The target is a phage gp6-like head-tail connector protein from Pseudomonadaceae: MRLSRIQPPAAEPVTLDEAKYQCKVRHTQADAALTRAIRAARELAEQHTGRALITQQWRQTDPCAPAEIRLRIWPVTAIDKVTVDGVDLTPADYTAYLGDDPRLLPNGDVVWQGRRVDVEYTAGYGASGDDVPAPITRWMLHQIANAHEHSGSVVLGISVSELTFVDHLLDPWIVPR

The starting design is a 64-residue minibinder: SLTDEEREILIKKFAGINPKAEKRFLEEVEGLSEEEKREKRKEFLERMGRIYPKAMKKFLEELQ

In silico complex, binder last:
Amino acid sequence: MRLSRIQPPAAEPVTLDEAKYQCKVRHTQADAALTRAIRAARELAEQHTGRALITQQWRQTDPCAPAEIRLRIWPVTAIDKVTVDGVDLTPADYTAYLGDDPRLLPNGDVVWQGRRVDVEYTAGYGASGDDVPAPITRWMLHQIANAHEHSGSVVLGISVSELTFVDHLLDPWIVPR
Amino acid sequence: SLTDEEREILIKKFAGINPKAEKRFLEEVEGLSEEEKREKRKEFLERMGRIYPKAMKKFLEELQ
Repeated sequence: MRLSRIQPPAAEPVTLDEAKYQCKVRHTQADAALTRAIRAARELAEQHTGRALITQQWRQTDPCAPAEIRLRIWPVTAIDKVTVDGVDLTPADYTAYLGDDPRLLPNGDVVWQGRRVDVEYTAGYGASGDDVPAPITRWMLHQIANAHEHSGSVVLGISVSELTFVDHLLDPWIVPR
Repeated sequence: SLTDEEREILIKKFAGINPKAEKRFLEEVEGLSEEEKREKRKEFLERMGRIYPKAMKKFLEELQ
């Protein structure tokens, strides 16, 4: 099974102003560094959870598909195209379960088991960080602040309790393997 | 065992199920030689029969 991103997200879940507020920055000299920290935090959150945060499009290719196709990037909001051995199916040819634990099942007569199946789908919570679950954006803000504090220095005395709490913010959102 | 004419009939029958697949097939074979078109018809029907096996069985019975 292969995954490739077709269309990247149009925005980040955390704005530059939000990052500056979190880091107590009142100037523009760190804008480039904070922008990179936002991107890094988003990539880490998406990689760690297996979730798309801001709306984006993916292709999932199964060279030898199972009868029930489980989509790997959650939450799914739309199935954009299903192709079996180079033949594009119509929406009537399959049933899609969207959201979390997204799946495709063939309808009626359709058989795709053992064939190459390509699924193009849209995933994410919406167009802006306001649509993203607050624990995830809160986790991102902590990662951005941590990167800002360590940009040229040693890890400062963050308590074990604070590190444990932040590490658990993503736990309920991790897509099962 | 199937003639080229029978294959074209089957392709049209499958258009009733999946008209986009027929349209894409016709675009794919445009400008190809007749021998190449024959092979593409065979390949297309093989794929359609595997995706829609009960429909293929029904359509083959209708040819008789």

The site lies mostly on target loops, spanning Val84 to Asp93 and Asp109 to Arg115, and mixes aspartates with valines. The binder meets it with Asn18, Arg24 and a stretch from Arg47 to Ala55, where helix 3 leads into helix 4. All structures and binding changes here are computational predictions, not observations. Each mutant is built on and compared with the reference, the best design so far.

## Position 54

Is the K54F mutant predicted to be worth pursuing for binding? No, it ranks far worse. In helix 4, the binder's Lys54 rests against target Asp109 and hydrogen-bonds to it through the backbone. With phenylalanine, no reliable binding arrangement emerges. A rigid, nonpolar ring probably suits this acidic neighbor less than a flexible, positive chain.

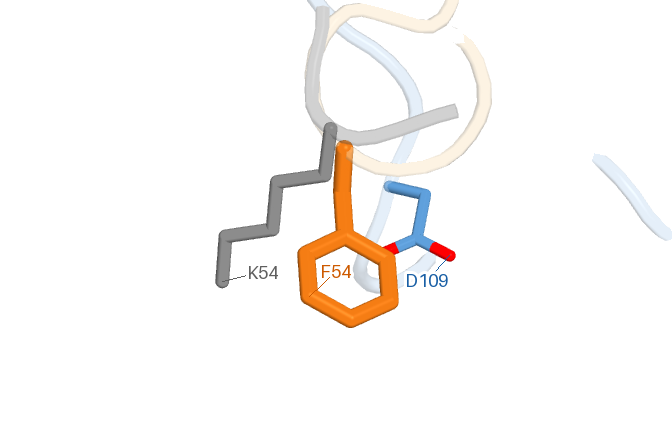
K54F beside Asp109, with the old side chain gray, the new one orange and target residues blue. These views use one predicted model apiece and draw its polar contacts as dashes; the text follows the consensus of the predictions, so the two can differ.

## Position 50

Does R50F weaken predicted binding? No, it strengthens it. Arg50, in the binder's helix 3, forms a salt bridge with target Asp85 but also lies against the like-charged Arg115. Phe50 gives up that bridge and packs against target Val111, Trp112 and Arg115, while binder Glu46 gains a salt bridge to Arg115. Less repulsion and broader packing likely explain the gain. This mutant becomes the reference.

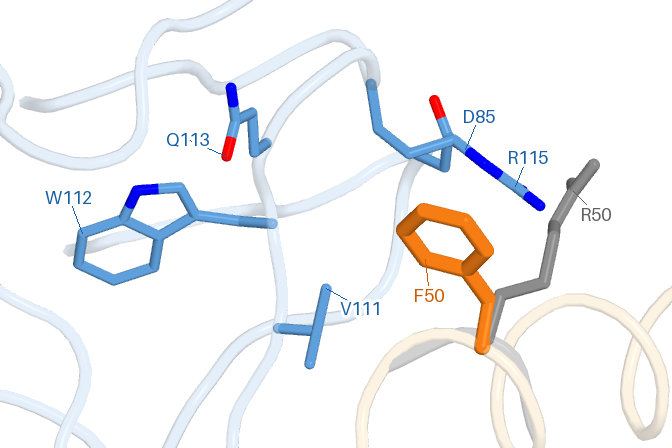
R50F with target Asp85, Val111, Trp112, Gln113 and Arg115.

## Positions 24, 46 and 55

Assume R24K, E46L and A55L are introduced together. Is binding predicted to drop? Yes, sharply. The binder loses the salt bridges from Arg24, in helix 2, to target Asp88 and from Glu46 to target Arg115. Binder Arg47 also leaves Asp85, and Phe50 leaves Val111. Leu55 keeps the backbone hydrogen bond to target Asp109 and adds packing there. The lost charge pairs are plausible causes, though no mutation is isolated.

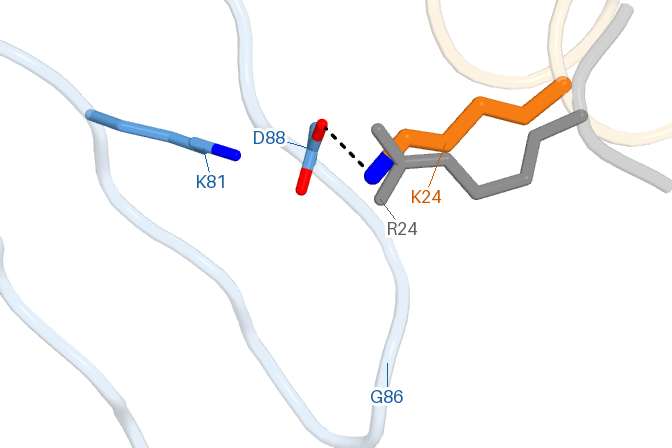
R24K with target Lys81, Gly86 and Asp88.

## Position 53

Is P53E a promising mutant for predicted binding? No, it does much worse. Pro53, at the start of the binder's helix 4, sits against target Asp109 and Val111, whereas glutamate only grazes them. The binder shifts, losing the Glu46 salt bridge and the Lys54 backbone hydrogen bond. Proline's compact, rigid ring may set the local geometry, and a negative charge is a poor match for Asp109.

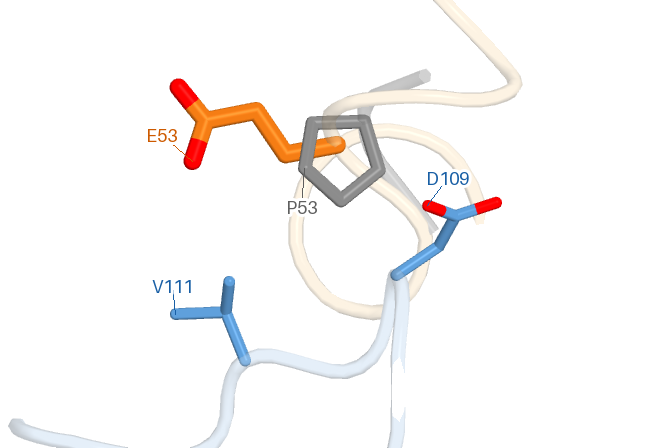
P53E with target Asp109 and Val111.

## Positions 17, 24 and 55

Do I17V, R24W and A55L make a weaker binder in the prediction? Yes, they do. Val17, in helix 1, only brushes target Thr90, as isoleucine does, and Leu55 retains the backbone bond to target Asp109. Trp24 trades the salt bridge with target Asp88 for packing and a backbone hydrogen bond at Gly86. That may be a poor exchange, but the other mutations could contribute.

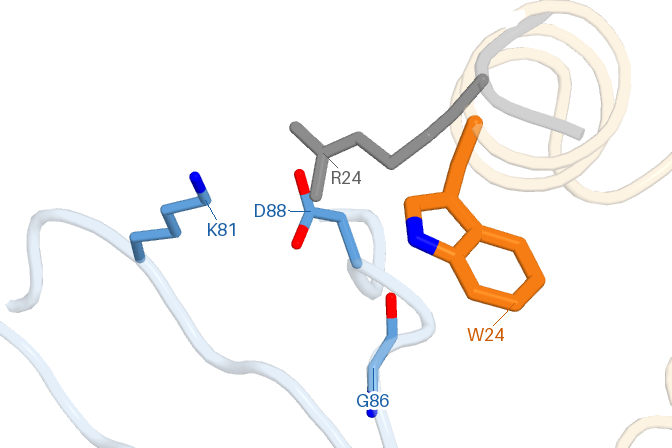
R24W with target Lys81, Gly86 and Asp88.

## Position 57

Suppose K57R is made. Is binding expected to fall? No, it is expected to rise. Neither lysine nor arginine at this helix 4 position touches the target consistently, so the contacts do not explain the gain. K57R joins R50F in the reference.

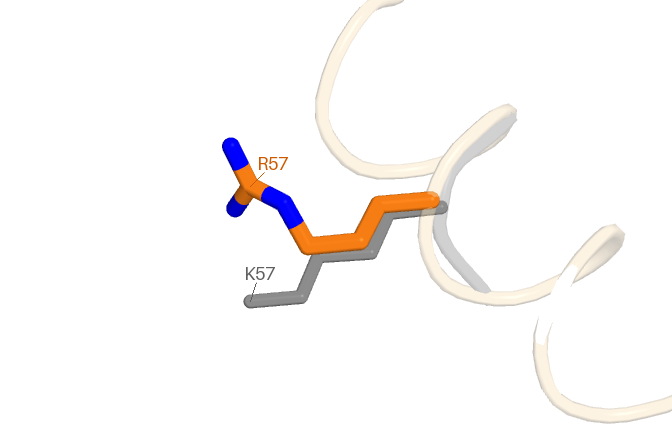
K57R, with no target residue near enough to draw.

## Positions 21, 24 and 47

Is the mutant with A21M, R24V and R47A worth pursuing? No, its predicted binding is far worse. Met21, in helix 2, packs against target Val87, which alanine hardly reaches. However, Val24 loses the salt bridge to target Asp88. Ala47 gives up arginine's hydrogen bond to the target Asp85 backbone and most of its packing on Asp85 and Val87. The bridge from binder Glu46 disappears too. Together, these losses seem to outweigh the added contact.

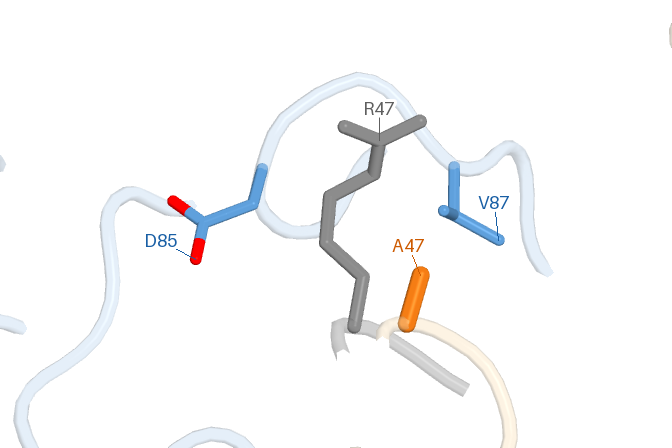
R47A with target Asp85 and Val87.

## Position 18

Does N18Q make the modelled binding weaker? Yes, much weaker. Asn18, in the binder loop between helices 1 and 2, hydrogen-bonds to the backbone of target Asp88. Glutamine keeps that bond and adds packing against Val87, so the contacts leave the drop unexplained. Perhaps its extra methylene strains the loop.

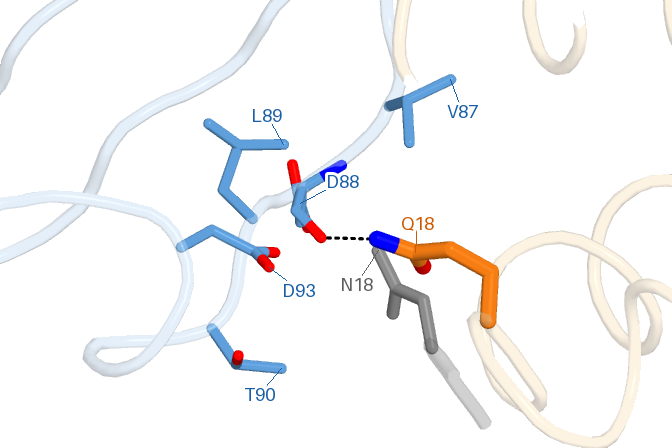
N18Q with target Val87, Asp88, Leu89, Thr90 and Asp93.

## Position 6

Assume E6Q is introduced. Is binding predicted to drop? No, it stays about level. This helix 1 position has no lasting contact with the target before or after, so its charge apparently matters little. The reference stays as it is.

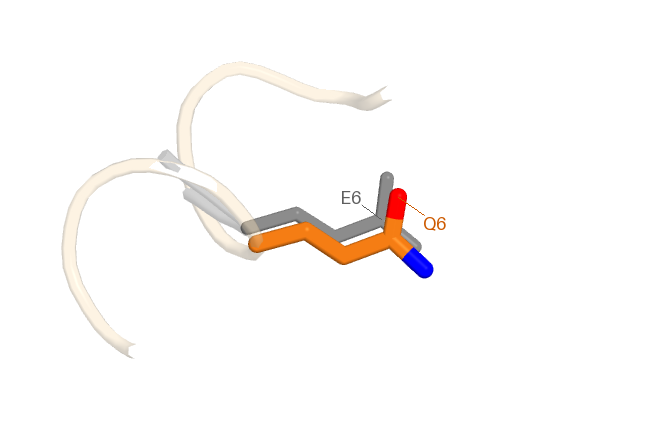
E6Q, with no target residue close enough to show.

## Positions 46, 50 and 53

Does combining E46F, F50L and P53Q pay off in predicted binding? No, the mutant fares far worse, and no dependable complex is found. It removes the binder's charged partner for target Arg115, the aromatic ring against Val111, Trp112 and Arg115, and the proline against Val111. Any of these could matter, and their effects cannot be separated.

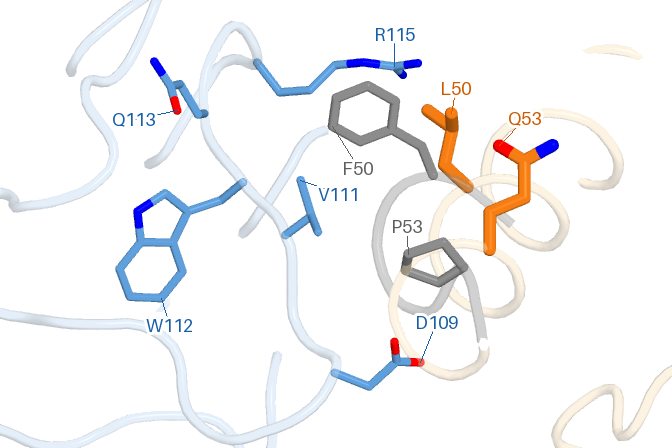
P53Q and F50L laid onto the reference's pose, with target Asp109, Val111, Trp112, Gln113 and Arg115.

## Positions 6, 10 and 20

Do E6Q, L10I and K20I weaken the computed binding? No, they strengthen it. Binder positions 6 and 10, in helix 1, stay clear of the target. In helix 2, Lys20 packs against target Asp88 and forms a salt bridge with it, while Ile20 lies against Thr90 instead, perhaps fitting its methyl group. E6Q alone makes little difference, which points toward L10I or K20I, though neither is tested singly. All three enter the reference.

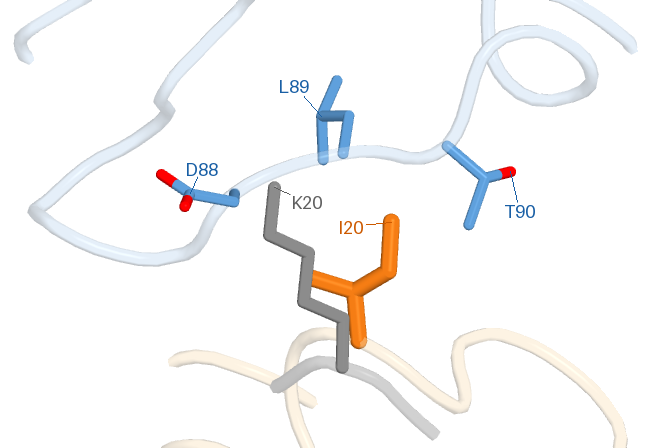
K20I with target Asp88, Leu89 and Thr90.

## Positions 19, 20 and 53

Suppose P19A, I20Y and P53K are introduced. Is binding expected to drop? Yes, steeply, and the binder's placement becomes uncertain. In the reference, Pro19 skims target Thr90, Ile20 packs against it, and Pro53 meets Asp109 and Val111. Losing Pro53 is a reasonable suspect, given P53E, but removing the other proline or adding a bulky tyrosine could also hurt.

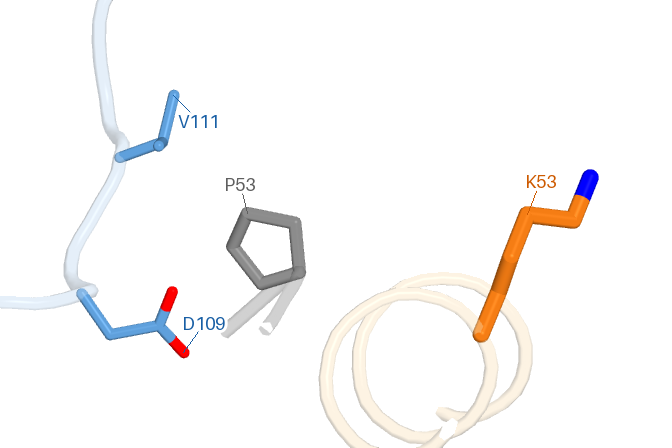
P53K laid onto the reference's pose, with target Asp109 and Val111.

## Position 54 again

Is K54R worth pursuing? Not for predicted binding, which is about unchanged. The binder's Arg54 keeps lysine's packing and backbone hydrogen bond with target Asp109. Set beside K54F, this suggests that either long, positive side chain serves. The reference keeps lysine.

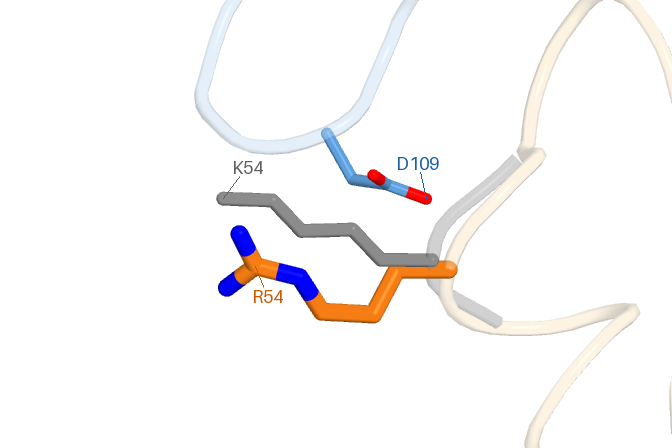
K54R beside target Asp109.

## Position 51

Does I51H make this a weaker binder in the model? Yes, far weaker, with no convincing bound arrangement. Ile51, at the end of helix 3, packs against target Val84 and Val87 and makes a backbone-to-backbone hydrogen bond with Val111. A flat, polar histidine probably fits poorly against those valines and may unsettle the backbone pairing.

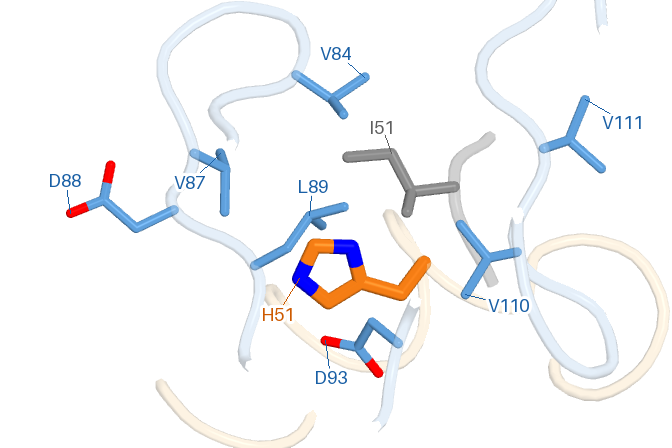
I51H with target Val84, Val87, Asp88, Leu89, Asp93, Val110 and Val111.

## Position 50 again

Assume F50Q is introduced. Is binding predicted to fall? Yes, it falls. The binder's Gln50 hydrogen-bonds to target Arg115 and still packs against it, but loses Val111 and Trp112, and the salt bridge from binder Glu46 goes too. Since glutamine is also uncharged, phenylalanine's advantage seems to involve its ring as well as relief from repulsion.

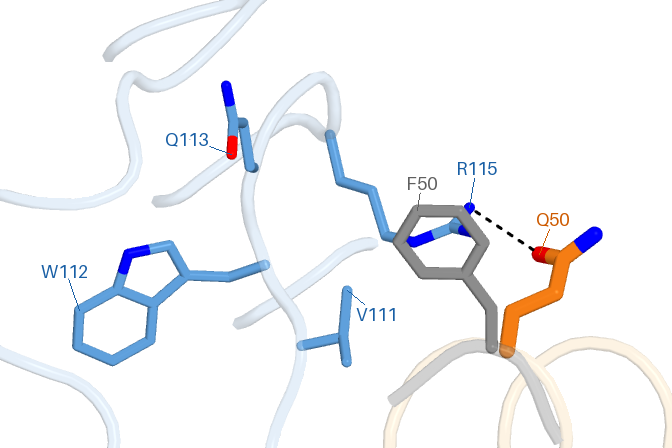
F50Q with target Val111, Trp112, Gln113 and Arg115.

## What the target wants

The best design overall carries E6Q, L10I, K20I, R50F and K57R. Its interface is confidently modelled, and it is predicted to bind far better than the start.

Its sequence is: SLTDEQREIIIKKFAGINPIAEKRFLEEVEGLSEEEKREKRKEFLERMGFIYPKAMRKFLEELQ

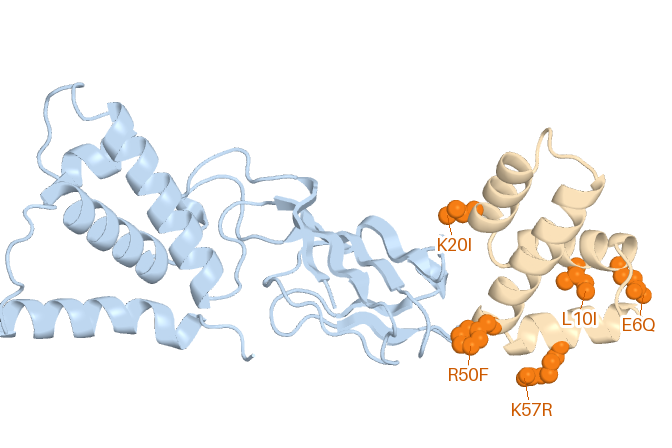
The whole final complex, with the target pale blue, the binder pale orange and side chains that differ from the start as orange spheres.

The predictions favor an interface centered on binder positions 50 to 55. They prefer an aromatic ring at 50 against target Val111, Trp112 and Arg115, a branched hydrophobic side chain at 51 against Val84 and Val87, proline at 53, and lysine or arginine at 54 beside Asp109. Binder Tyr52 hydrogen-bonds to target Asp93 and Met48 packs against Val87, though neither is varied.

Around that center, they favor the short amide of Asn18 at the target's Asp88 backbone. Evidence from combined mutations also supports keeping binder Arg24 for Asp88, Glu46 for Arg115, Arg47 for Asp85 and Val87, and Ile20 for Thr90. Arg57 helps for no visible reason. The predictions argue against arginine or glutamine at 50, histidine at 51, replacing Pro53, phenylalanine at 54 and a longer amide at 18.